The target was human-type ABHD10, the mitochondrial palmitoyl-protein thioesterase, or rather the sequence supplied under that name: MNTLFIKNRKGQKVSVLVEGEDNTAGLAFVMHGLGGWKEQPHIQTFSNTFLENGFTSVRFDTTNTYGESEGNYEEATTTNYYEDLEDVILWTKGQSWYKEPFWLAGHSLGGICTALYAEKHLERIVGLAPISAVVSGNLSATTPKYAVAMNTWEKTGWFEYRSSSDSGRMKRLPWSHMVDRLTYDLLPEAHKLTMPVLLIVGDQDDSTPSEHQKMLFDAIVGPKEMHIIKGAPHTFVDPKHLEEIKTLFDRWIKKYA

The starting binder was a nanobody (VHH) of 115 residues: QVQLVESGGGLVQAGGSLRLSCAASGFTFSIFSIAWYRQAPGKEREWVAAIGGSGSYTKYADSVKGRFTISRDNAKNTVYLQMNSLKPEDTAVYYCYVTTEGPYWGQGTQVTVSA

The site was largely helical, taking in target residues Asn138 to Thr142, Met150 to Glu154 and Trp175 to Thr183, along with a loop from Tyr184 to Glu189. The binder's CDR1 lay against Asn138 and Thr142, its CDR2 faced Glu154, Val179 and Thr183, and its CDR3 and nearby framework covered the loop. Numbering here runs sequentially along each chain and follows no antibody scheme. Every structure and every effect on binding was computed, not measured.

The first variant was G52A + E101D. Binder Gly52, in CDR2, had no consistent contact with the target, and Glu101, in CDR3, only grazed target Met215. Predicted binding was stronger, and this variant became the incumbent, the design on which further substitutions were made. Ala52 now brushed target Val179, while Asp101 stayed at the edge of Met215. Such light contacts did not explain the gain, and neither substitution could be credited alone.

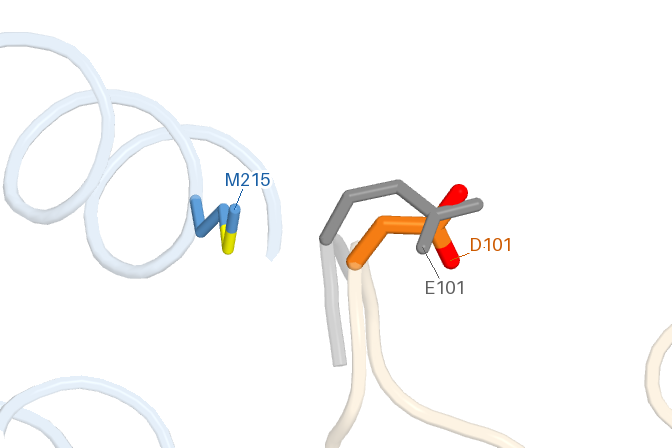
E101D is shown beside target Met215, with the old side chain gray, the new one orange and the target residue blue. Only one of the repeated predictions is pictured each time, with dashes for its possible hydrogen bonds; the text goes by what most predictions agree on, which may be fewer bonds.

Y97E + P103K put charges at two CDR3 positions, where Tyr97 had rested on target Pro188 and Pro103 on target Leu187. The pair was predicted to weaken binding greatly and was dropped. The variant could not be placed reliably on the target, so its contacts were unknown. Charged side chains are costly to remove from water and probably made poor covers for this nonpolar part of the loop.

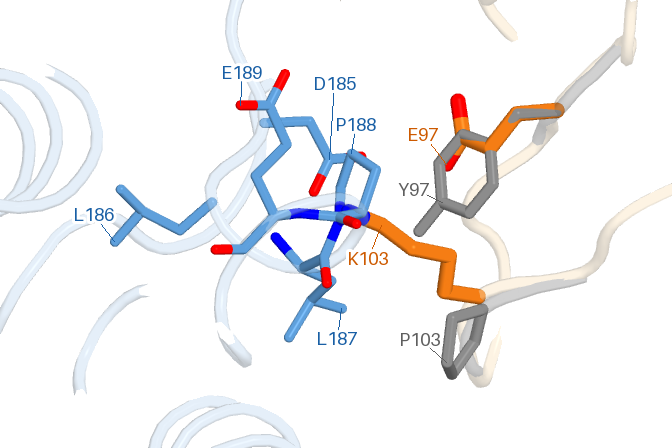
Y97E + P103K is laid onto the earlier design's pose, beside target residues Asp185 to Glu189.

T99I altered a CDR3 threonine that lay against target Ser136 and Leu139, hydrogen-bonded to Asp185 and used its backbone to bond to Asn138. Predicted binding was far weaker, so Thr99 stayed. No dependable model of the complex emerged. Isoleucine is branched like threonine but is larger and has no hydroxyl, so it may have crowded the site while depriving Asp185 of a partner.

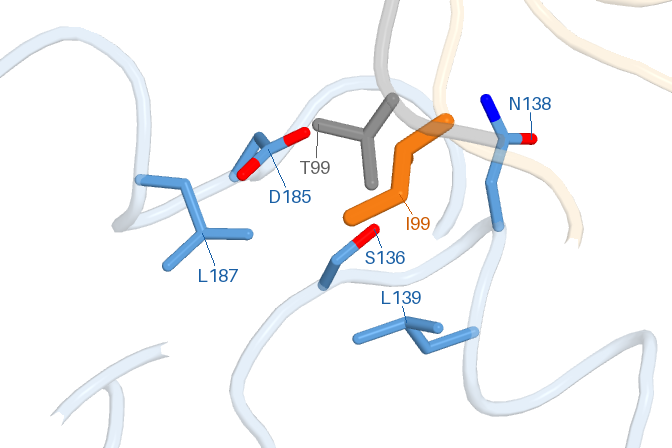
T99I is shown among target Ser136, Asn138, Leu139, Asp185 and Leu187.

In CDR2, Y57P replaced a tyrosine that leaned on target Val179. The substitution was predicted to be harmless but offered no advantage, and the incumbent stood. Pro57 also lay against Val179, suggesting that a small nonpolar surface could serve here as well as an aromatic ring.

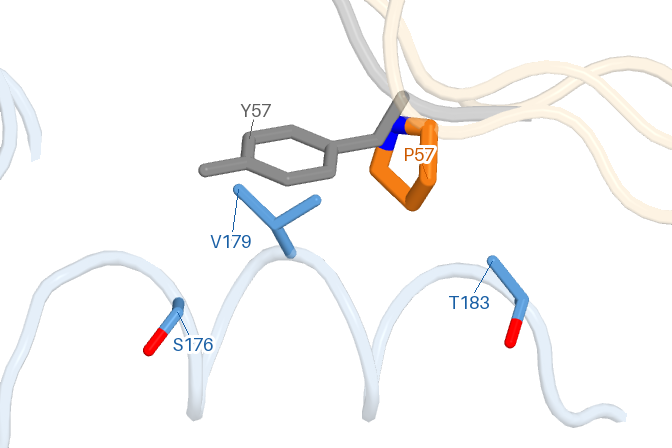
Y57P is shown with target Ser176, Val179 and Thr183.

Y57W + K59R changed the same tyrosine over Val179 together with binder Lys59, which formed a salt bridge with target Asp180, hydrogen-bonded to Thr79 and touched Thr183. Predicted binding was about the same, and neither substitution was kept. Trp57 reached both Val179 and Asp180. Arg59 gave up the links to Thr79 and Asp180, instead bonding to the side chain and backbone of Thr183 and lying along Tyr184. Elsewhere, binder Ala50 and Ala52 settled against the target, while Pro103 left target Leu187. The gains and losses may simply have cancelled.

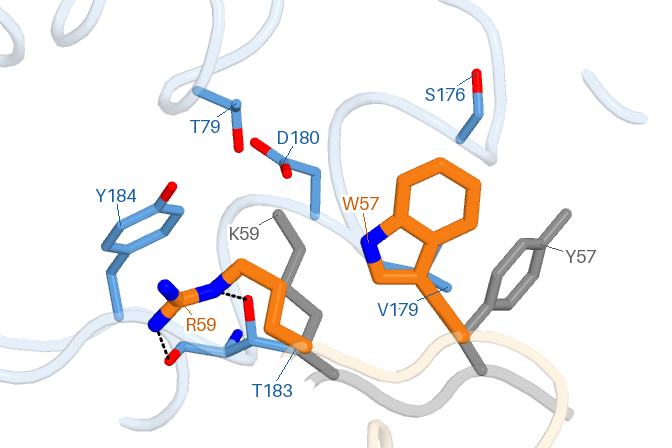
Y57W + K59R is shown with target Thr79, Ser176, Val179, Asp180, Thr183 and Tyr184.

G55S gave a side chain to a CDR2 glycine that made no lasting contact with the target. It was predicted to strengthen binding and joined the incumbent. Ser55 had no regular partner either, so the contacts offered no explanation. One possibility was that serine, being less flexible than glycine, helped hold CDR2 in a suitable shape.

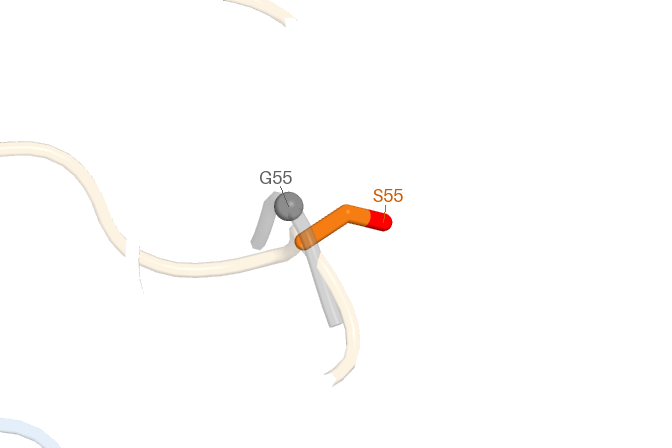
G55S is shown with no target residue near enough to be drawn.

Next door, S54W replaced a serine that only skimmed target Glu154 and Trp175. This substitution was predicted to boost binding, and it was carried forward. Trp54 nestled against target Met150, Asn151, Trp175 and Leu182. Binder Ser33 also gained a hydrogen bond to target Asn138, although its packing against Leu182 was lost, as was that of binder Tyr57 against Asp180. The broad indole ring probably helped by burying a largely hydrophobic patch that serine was too small to cover.

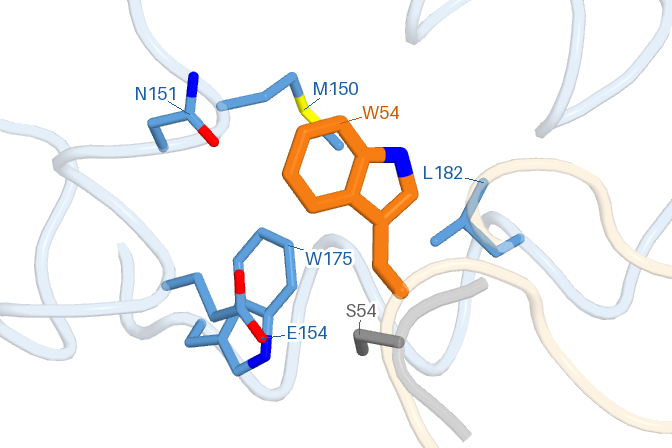
S54W is shown among target Met150, Asn151, Glu154, Trp175 and Leu182.

S33T added a methyl group in CDR1, where Ser33 hydrogen-bonded to target Asn138 through both backbone and side chain, and also to the backbone of Leu182. Predicted binding hardly moved, and the incumbent kept its serine. Thr33 preserved those bonds and added packing against Leu182, while the backbone of binder Arg45 bonded to target Lys192. The shared hydrogen bonding seemed to matter more than the extra carbon.

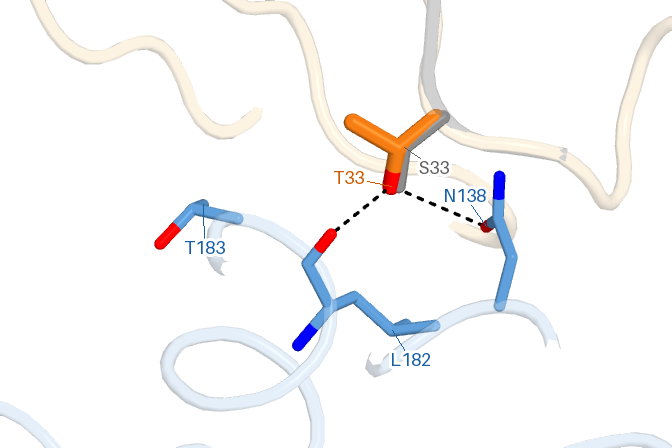
S33T is shown with target Asn138, Leu182 and Thr183.

A52N placed an amide where the CDR2 alanine lightly touched target Val179, Leu182 and Thr183. It was predicted to be neutral and was not adopted. Asn52 hydrogen-bonded to the backbone of Val179 and pressed against Leu182. An amide must give up bonds to water to enter an interface, and the new contacts may only have repaid that cost.

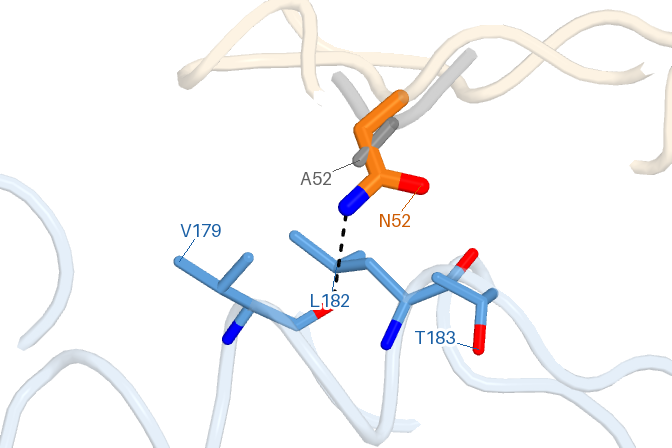
A52N is shown with target Val179, Leu182 and Thr183.

Y97R exchanged the CDR3 ring lying on target Pro188 for a long, positively charged side chain. It was predicted to diminish binding sharply, and Tyr97 remained. Yet the modelled Arg97 formed a salt bridge with target Asp185 and lay across Leu187 and Pro188. Binder Glu44 and Tyr57 also gained contacts, with target His191 and Asp180 respectively, while binder Thr99 lost its packing against Leu187. These contacts did not readily explain so large a drop. Perhaps burying a charge and losing the flat ring cost more than the salt bridge returned.

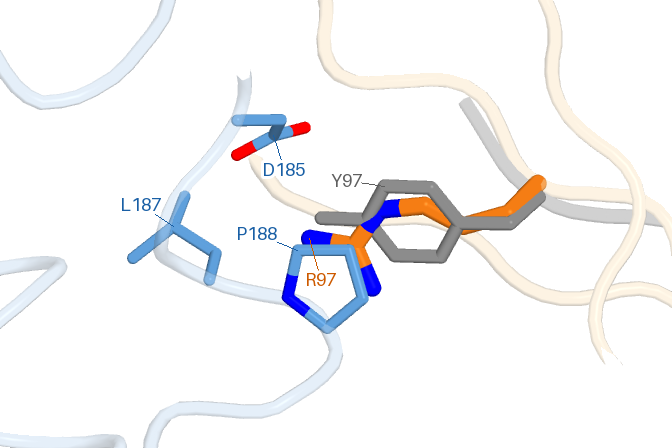
Y97R is shown beside target Asp185, Leu187 and Pro188.

Y97W put a larger aromatic group in place of the same tyrosine on Pro188. Predicted binding was essentially unchanged, leaving the incumbent in place. Trp97 covered target Leu187 and Pro188 and hydrogen-bonded to Asp185. Arginine had reached the same residues with a much poorer result, which suggested that an uncharged ring against the proline counted for more than additional partners.

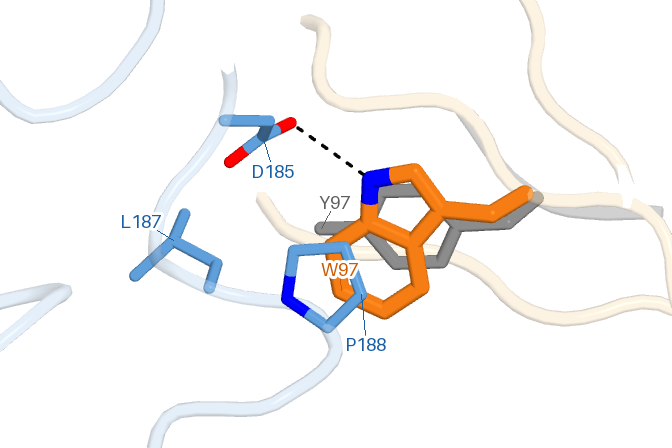
Y97W is shown beside target Asp185, Leu187 and Pro188.

S55T + Y97A enlarged binder Ser55, by now in glancing contact with target Val179, and removed the Tyr97 ring from target Pro188. The combination was predicted to be harmful and was set aside. Thr55 met target Trp175, and binder Arg45 and Lys59 picked up contacts with Lys192 and Tyr184, but Ala97 had no stable hold on the target. Uncovering Pro188 was the likelier cause, although S55T was not tested alone.

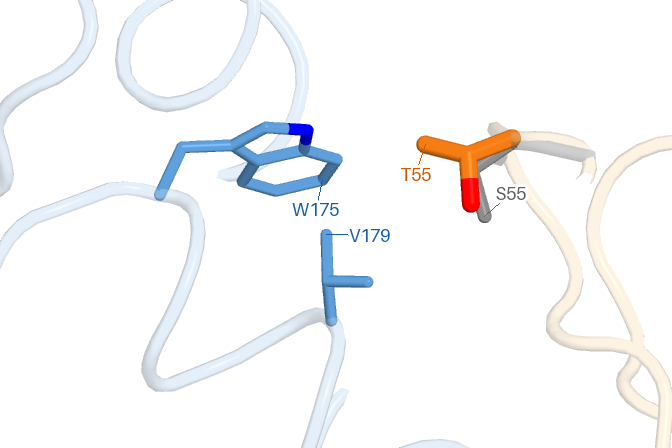
S55T is shown with target Trp175 and Val179.

Y97H + T99R again changed the tyrosine on Pro188, along with the threonine that bonded to target Asn138 and Asp185 and now lay against Leu139 and Leu187. Predicted binding was much weaker, and the incumbent was retained. The variant had no trustworthy placement from which to read contacts. Arginine may have been too bulky for a position that had not accepted isoleucine, and histidine may have been a poorer cover for the proline, but their effects could not be separated.

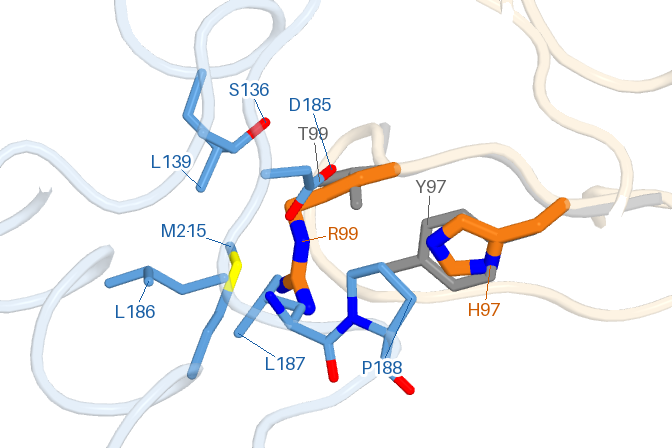
Y97H + T99R is laid onto the earlier design's pose, near target Ser136, Leu139, Asp185 to Pro188 and Met215.

W54S + T99S took the CDR2 tryptophan off target Met150, Asn151, Trp175 and Leu182, and trimmed a methyl group from the threonine next to Leu139 and Leu187. Together the substitutions were predicted to weaken binding severely, and both were discarded. Ser54 made only faint contact with Glu154 and Trp175. Ser99 kept the bonds to Asn138 and Asp185 and added one to Ser136, but no longer packed against either leucine. Binder Tyr97 gained a bond to Asp185, while Ser33 lost its side-chain bond to Asn138. The drop exceeded the earlier gain from S54W, hinting that the methyl of Thr99 also mattered and that new hydrogen bonds could not replace the lost packing.

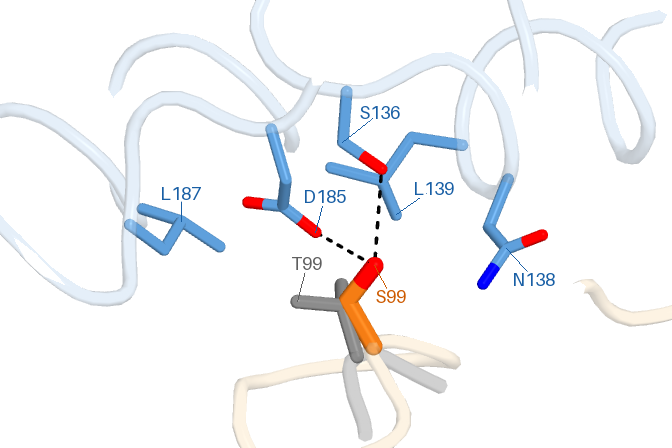
T99S is shown among target Ser136, Asn138, Leu139, Asp185 and Leu187.

The best design overall carried G52A + S54W + G55S + E101D, with a confidently modelled interface and far stronger predicted binding than the start: QVQLVESGGGLVQAGGSLRLSCAASGFTFSIFSIAWYRQAPGKEREWVAAIAGWSSYTKYADSVKGRFTISRDNAKNTVYLQMNSLKPEDTAVYYCYVTTDGPYWGQGTQVTVSA

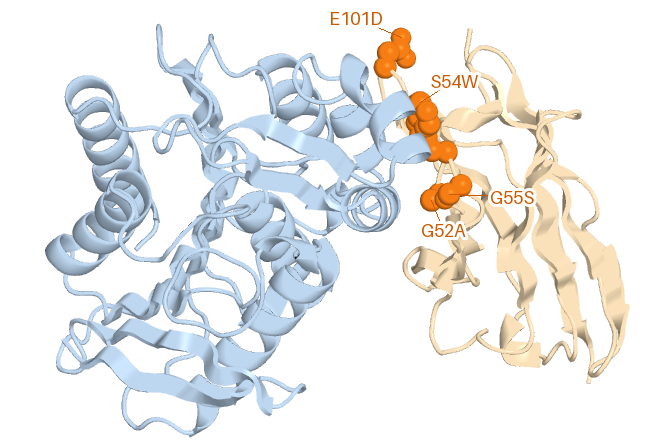
The whole final complex is shown with the target pale blue, the binder pale orange and the side chains that differ from the start as orange spheres.

Taken together, the predictions favored a binder that covered two nonpolar patches and kept the hydrogen bonds between them. Tryptophan at binder position 54 suited the patch formed by target Met150, Trp175 and Leu182. Tyrosine or tryptophan at 97 suited target Pro188, with binder Tyr37, Pro103 and Trp105 also covering that loop. Threonine was preferred at 99, offering a hydroxyl to target Asp185 and compact packing to Leu139 and Leu187, and either serine or threonine at 33 served target Asn138. Serine at 55 and the pair Ala52 and Asp101 were favored for less evident reasons, while position 57 tolerated quite different side chains over target Val179. The predictions argued against a charge at 97, against extra bulk without a hydroxyl at 99, and, with less certainty for 97 and 99, against shrinking the side chains at 54, 97 or 99. An added hydrogen bond or salt bridge was not in itself a sign of stronger predicted binding.